# Nanobody recognition of a molybdopterin synthase sulfur carrier subunit

The target was the molybdopterin synthase sulfur carrier subunit from Halobacteriales.

Target sequence: MAGDDATVTVEFYGTVRDAIGEKAVERDVASGTSVGAALQAIARDHPDLSALLFTSEERLRPHVNISRNGVPVRELDGPETALEPDDTVTVAPSVSGGSGGAR

Starting nanobody, numbered sequentially along the chain: EVQLAESGGGLVEPGGSLRLSCAASGRTVSDDNLGWGRQAPGKQRELVATINSRGRTNYVDSVKGRFTISRDNAKNTVYLQMNSLKPEDTAVYYCNALSIESDDPFERSWGQGTQVTVSS

Predicted starting complex, target first:
């Protein structure tokens, strides 16, 4: 049985959902993996998603809104927020009134 | 637009149980992240339980092991089973939905609430 991995669900909204073509994905990540690292791992296989979430230097764009279990990560440790088993991460472009392109 | 209607609240003694139901109408919520929040007197509303589009659940520490969120997508309904209730669980309980189709994907839609009172 797989030990020590955390299965997390990432739910995608707005243009981020369009870029990946899925409403949600599940990923096994090593225990203690950060939200930022988990998103990088998902984005490796989705160039359109990578362009929306990360700069060319692979840093998470500051306008991307991310929550863990309903709590915005800016109220936690930001992109370095650690993930636990069964966590739900939500990813959206800027909140309403912040950017174009969100539906 | 989704309408959320909670039911099942009431007065219960400490240690008792209640089951809350939330019927959604106006659209299907089967792809939504669903949840329950509560607002105790004089406090801000807080999420207490969520169930995501894949069926995984999360809870705040104060209710873990006592509350169980579940969904029945065929009935467009979300439930909260509350066991081992304590006076500090007294609050108005609101069901909510984070719509993947909404114009503001970071704001949840909330119901009108159902009162839960735990007192001896």
């Amino acid at each position: 049985m797989a030990g020590d991995d955390a299965t997390v669900t990432v739910e995608f909204y707005g243009t981020v959902r369009d870029a990946i073509g899925e409403k949600a994905v599940e990923r096994d990540v090593a225990s203690g993996t950060s939200v930022g690292a988990a998103l990088q791992a998902i984005a490796r296989d989705h160039p359109d998603l990578s362009a929306l979430l990360f700069t060319s230097e692979e840093r998470l764009r500051p306008h991307v809104n991310i929550s863990r279990n309903g709590v915005p990560v800016r109220e936690l440790d930001g992109p370095e927020t650690a993930l636990e088993p069964d966590d739900t991460v939500t990813v959206a472009p800027s909140v309403s009134g912040g950017s174009g392109g969100a539906r | 637009e989704v309408q959320l209607a909670e039911s099942g609240g009431g007065l219960v003694e400490p240690g008792g149980s209640l089951r809350l139901s939330c019927a959604a109408s106006g659209r299907t919520v089967s792809d939504d992240n669903l949840g329950w929040g509560r607002q105790a007197p004089g406090k801000q509303r807080e999420l207490v339980a969520t169930i995501n589009s894949r069926g995984r659940t999360n809870y705040v520490d104060s209710v873990k092991g006592r509350f169980t969120i579940s969904r029945d997508n065929a009935k467009n309904t979300v439930y909260l089973q509350m066991n081992s209730l304590k006076p500090e669980d007294t609050a108005v309980y609101y069901c909510n939905a984070l719509s993947i189709e909404s114009d503001d994907p970071f704001e949840r839609s909330w119901g009108q609430g159902t009162q839960v009172t735990v007192s001896s």

All structures and binding outcomes here were predicted from computer models, and none was measured.

## CDR3 beside target Y13

The first candidate changed L to K at position 98 and F to N at position 106, and was predicted to bind more loosely than the baseline, the starting design. In CDR3, K98 still lay against target Y13, as the leucine had. F106 had covered target N65, I66 and A92, whereas N106 only grazed P72. Either the added charge or the lost aromatic surface could have been responsible.

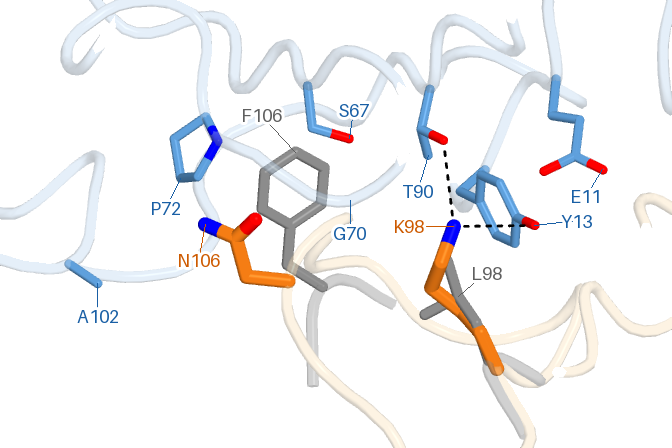
The L98K and F106N changes near target Y13, G70 and P72, with old side chains gray, new ones orange and target residues blue. Dashes in these pictures mark polar contacts in a single prediction; the text counts only contacts that most of the models share.

Following a change of I to D at position 100, the modelled complex was far less stable. I100 had rested against target Y13 and K23, with a backbone hydrogen bond to R17 in the target's helix. The variant had no reliable pose, which suggested that a carboxylate alone could not replace that nonpolar packing.

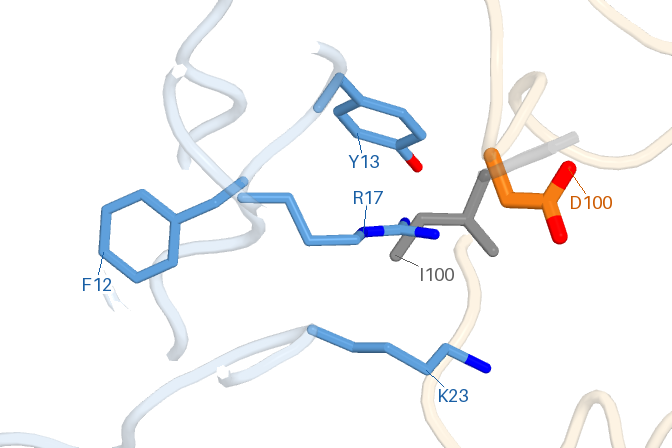
The I100D change beside target Y13, R17 and K23.

## CDR2 and CDR1 on the target's strands

With R to H at position 56 and D to G at position 104, affinity was estimated to be far below the baseline's. R56 in CDR2 had lain against target T7 and formed salt bridges with E26 and D86, while D104 in CDR3 had no steady partner. No dependable pose emerged. Short, mostly neutral histidine would serve that acidic patch poorly, though glycine might also have loosened CDR3.

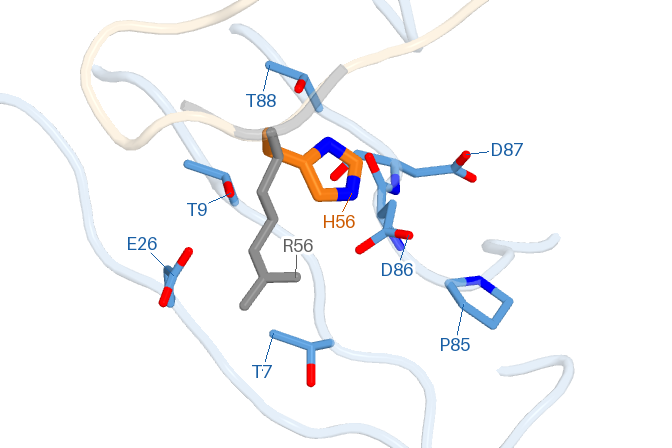
R56H laid onto the earlier pose, near target T7, E26 and D86.

The next candidate paired R to V at position 56 with P to F at position 105, and was a far looser predicted binder. Its placement was uncertain. Valine could not reproduce the arginine's salt bridges, and phenylalanine replaced a compact CDR3 proline that had touched target Y13. The two effects could not be separated.

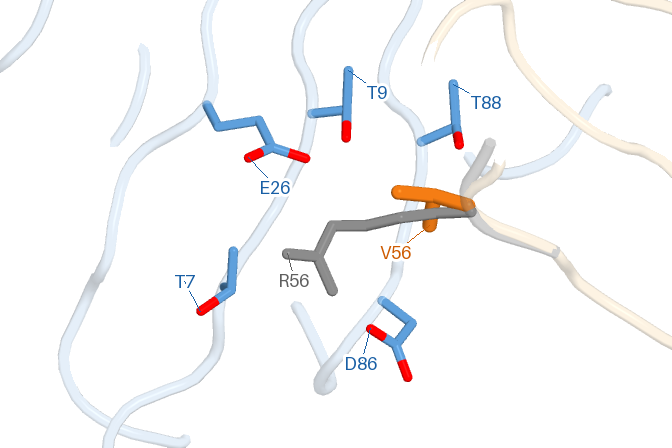
R56V laid onto the earlier pose, near target T7, E26 and D86.

After a change of N to R at position 33, the computed complex was much less stable. N33 in CDR1 had hydrogen-bonded to target E11. Arginine offered a complementary charge, yet the model found no convincing arrangement, perhaps because the site lacked room for it.

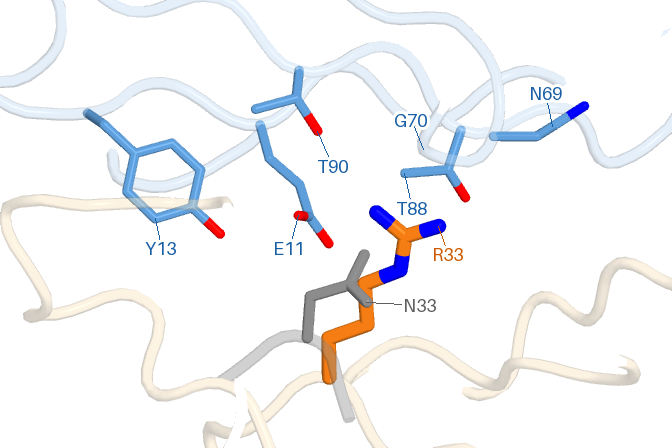
The N33R change near target E11, Y13 and T90.

## CDR3 and the surroundings of target E11

For I to D at position 100 together with F to N at position 106, estimated affinity was higher than the baseline's. D100 gave up the isoleucine's contacts with target Y13 and K23, but lay against R17 and formed a salt bridge with it. N106 had no steady contact in place of the phenylalanine's packing. Since D100 alone had fared badly, the gain depended on its context: removing the bulky ring may have let CDR3 settle toward R17. This candidate became the baseline.

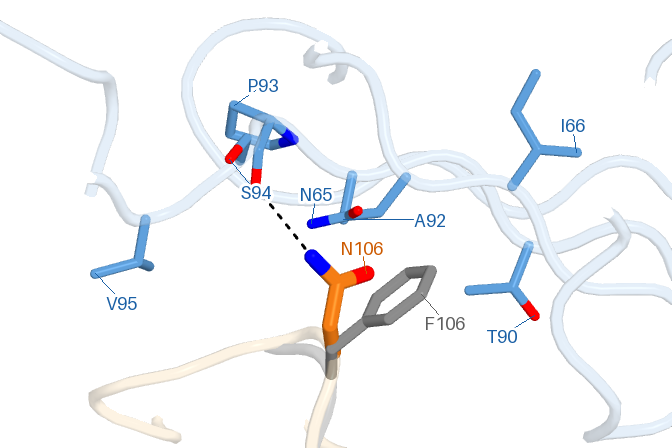
F106N beside target N65, I66 and A92.

Changing S to I at position 53 and L to K at position 98 gave a far looser predicted binder than the new baseline. S53 in CDR2 had hydrogen-bonded to target E11 through both backbone and side chain, and L98 had leaned on Y13. With no trustworthy pose, the loss could not be assigned to either change.

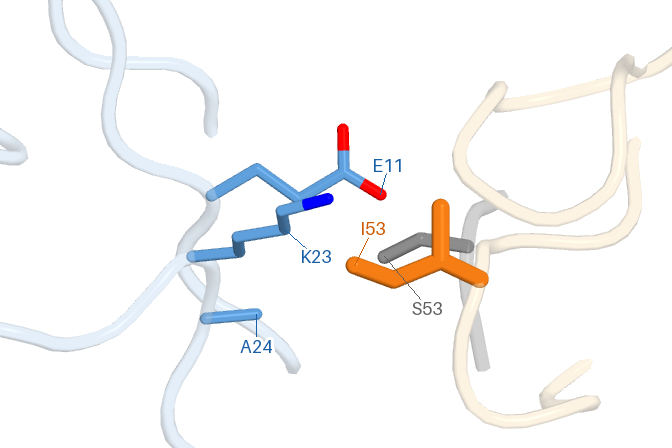
S53I beside target E11, K23 and A24.

Following L to K at position 98 alone, the modelled complex was far less stable. The lysine still touched target Y13, but binder N33 lost its packing on E11 and S53 lost its hydrogen bonds to that residue. A charge at this position apparently disturbed the wider interface, and could have been enough to explain the preceding result.

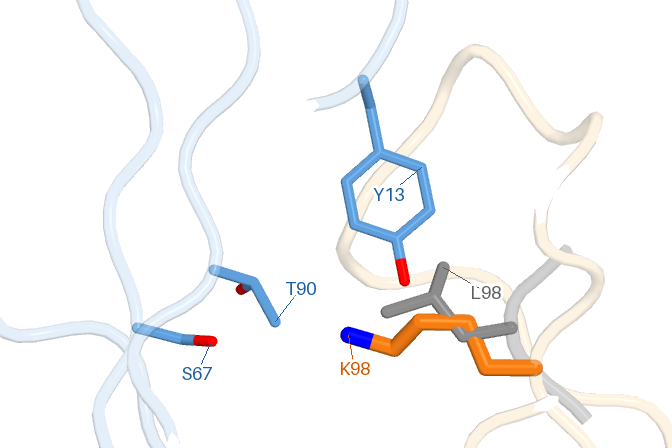
L98K near target Y13, S67 and T90.

The variant with N to I at position 106 had an estimated affinity far below the baseline's. N106 had shown no steady contact, yet its replacement left no reliable pose, so lost contacts did not explain the outcome. With D100 present, asparagine was favored over both phenylalanine and isoleucine, possibly because it suited the loop's shape better.

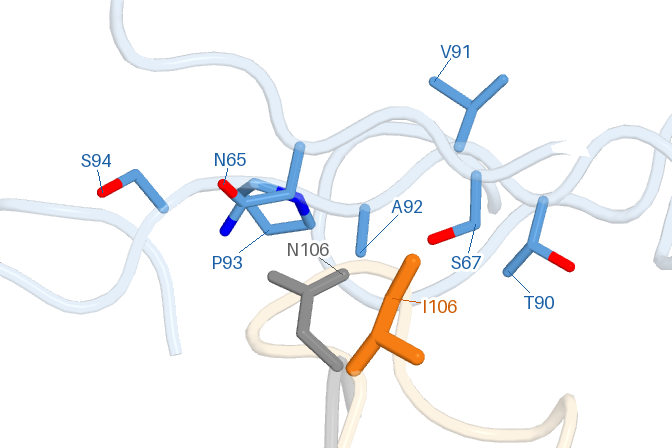
N106I laid onto the earlier pose, near target N65, A92 and P93.

## CDR1 and the flanking loop positions

A candidate with N to H at position 33 was predicted to bind far more loosely. N33 had both hydrogen-bonded to and rested on target E11, and the histidine variant could not be placed with confidence. As with arginine, a larger side chain seemed to fit poorly despite being able to donate hydrogen bonds.

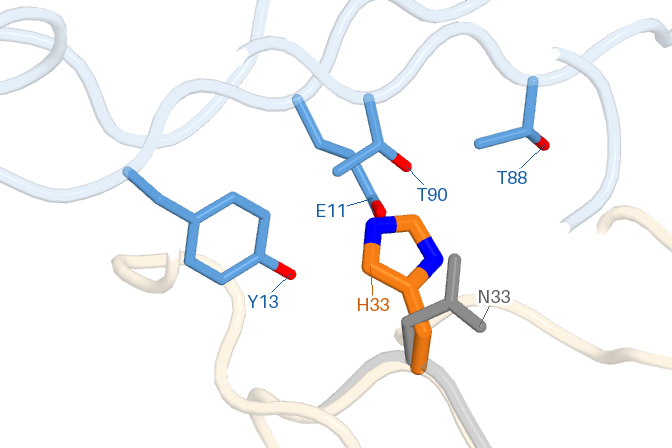
N33H laid onto the earlier pose, near target E11, Y13 and T90.

After D to Q at position 31 and N to W at position 52, the computed complex was much less stable. D31 in CDR1 had made a backbone hydrogen bond to target K23, while N52 in CDR2 had nestled against T9 and T88 and hydrogen-bonded to both. No credible pose remained. Tryptophan probably crowded the threonines, although the change at 31 may have contributed.

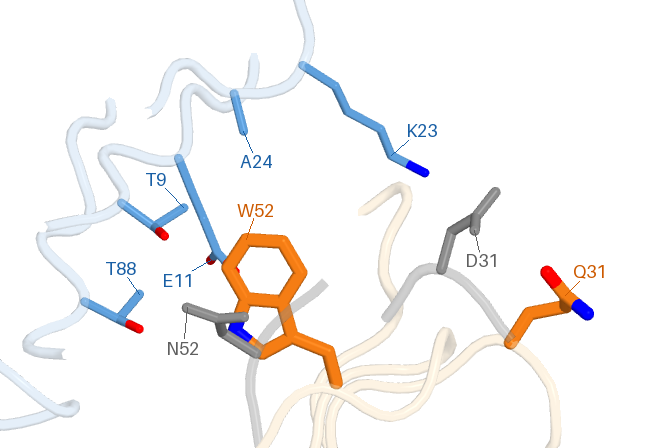
N52W and D31Q near target T9, K23 and T88.

With D to R at position 104, estimated affinity fell far below the baseline's. D104 had no steady target contact and the variant had no dependable pose, so contacts offered no explanation. The charge reversal may have altered the shape of CDR3.

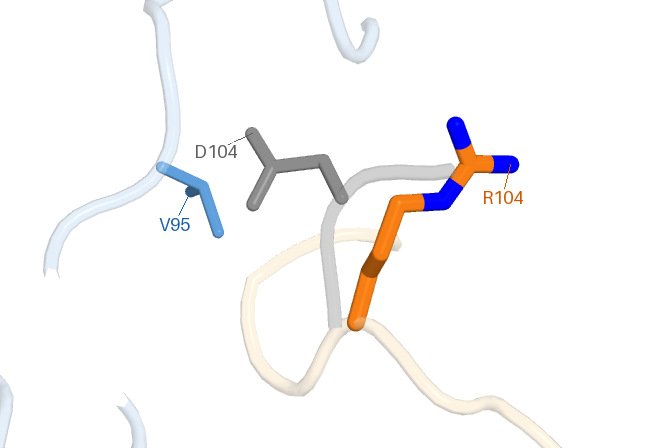
D104R near target V95.

The candidate combining D to I at position 31 with R to A at position 108 was predicted to bind about as tightly as the baseline. Its pose differed, however: the backbone at 31 hydrogen-bonded to target S56 instead of K23. R108 in CDR3 had only brushed target G70, and A108 had no steady partner. The tie therefore said little about tolerance at the original site, and the baseline was kept.

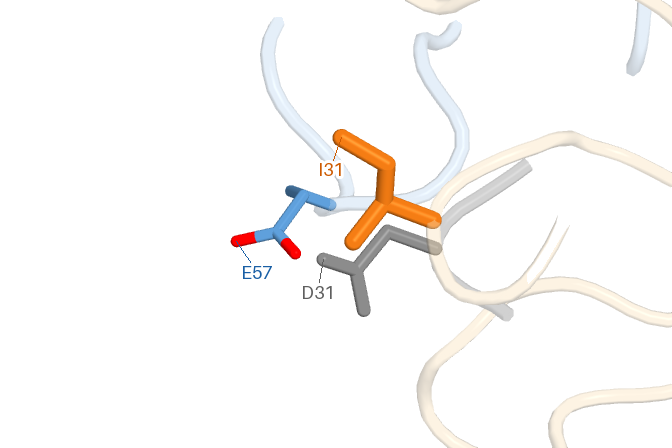
D31I near target E57, with the old binder laid onto the new pose.

Following L to I at position 98 and D to E at position 103, the modelled complex was far less stable. L98 had rested on target Y13, whereas D103 in CDR3 had no steady contact. Both changes were conservative, but the pose became uncertain. Branching closer to the backbone at 98, or extra length at 103, may have upset the loop.

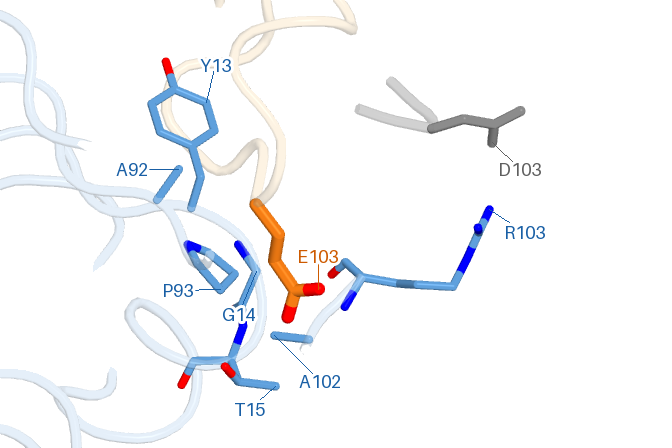
D103E laid onto the earlier pose, near target Y13, G14 and T15.

## Contacts with target A92 and E11

For P to D at position 105, affinity was estimated to be far lower than the baseline's. P105 had sat against target A92, and the variant gave no reliable pose. Aspartate removed the proline's backbone constraint and brought charge to a nonpolar contact, either of which could have been costly.

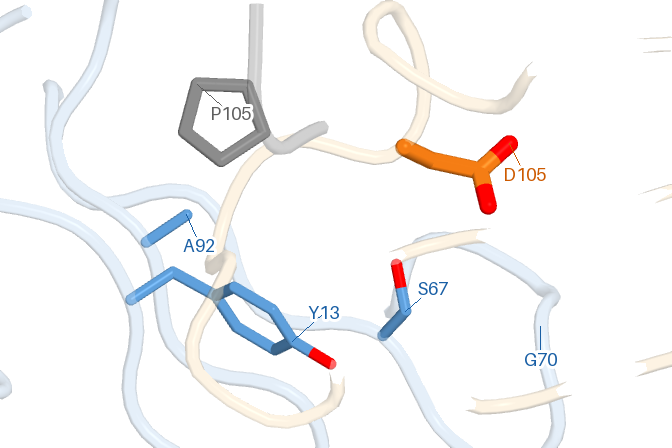
P105D laid onto the earlier pose, near target Y13 and A92.

A candidate with S to I at position 53 alone was a tighter predicted binder than the baseline. I53 kept the backbone hydrogen bond to target E11 and traded the serine's side-chain hydrogen bond for packing against that residue. Elsewhere, binder P105 lost contact with A92. Covering the glutamate's nonpolar stem apparently outweighed these losses, and the change was carried forward. Its earlier poor showing alongside K98 was thus probably due to the lysine.

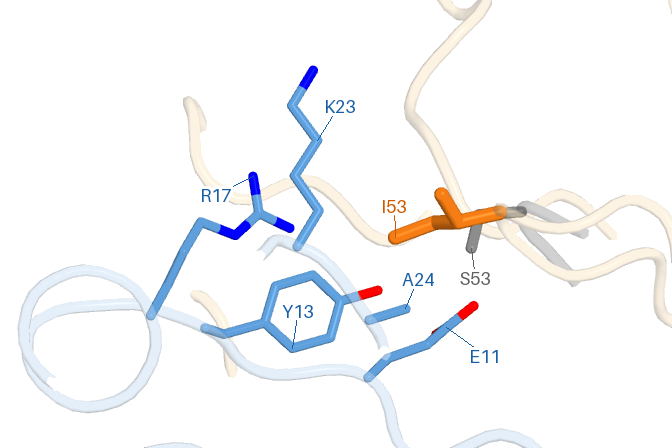
S53I beside target E11, K23 and A24.

## What the target wants

The best design carried I53, D100 and N106. It was predicted to bind far better than the start, with a confidently modelled interface.

Final sequence: EVQLAESGGGLVEPGGSLRLSCAASGRTVSDDNLGWGRQAPGKQRELVATINIRGRTNYVDSVKGRFTISRDNAKNTVYLQMNSLKPEDTAVYYCNALSDESDDPNERSWGQGTQVTVSS

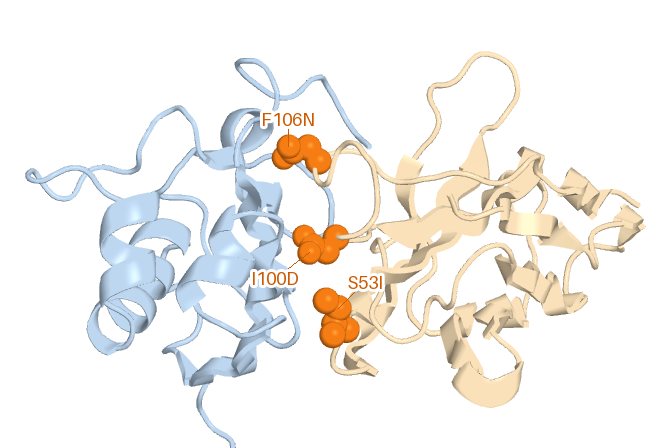
The whole final complex, with the target pale blue, the binder pale orange and side chains differing from the start as orange spheres.

Along the target's strands, the predictions favored compact amides at binder positions 33 and 52, hydrogen-bonding to target E11 and to T9 and T88, respectively. They favored isoleucine over serine at 53, against E11, and retention of R56 opposite target E26 and D86. Binder D31 paired with target K23, R54 lay across T9, A24 and E26, N58 bonded to N69, and framework L47 touched G70.

In CDR3, the predictions favored leucine at 98 and proline at 105, both against target Y13 in the final model. Aspartate at 100 was favored only alongside asparagine at 106. In that model, D100 paired with target R17, touched Y13 and bonded to the G14 backbone, while N106 hydrogen-bonded to N65 and the P93 backbone. Binder D104 rested on V95.

The predictions argued against larger residues at 33, lysine at 98, arginine at 104, aspartate at 105 and isoleucine at 106. Replacing N52 or R56 was also disfavored, though only tested alongside other changes. Overall, they favored closely fitted polar groups and modest nonpolar packing, with CDR3 changes judged in combination.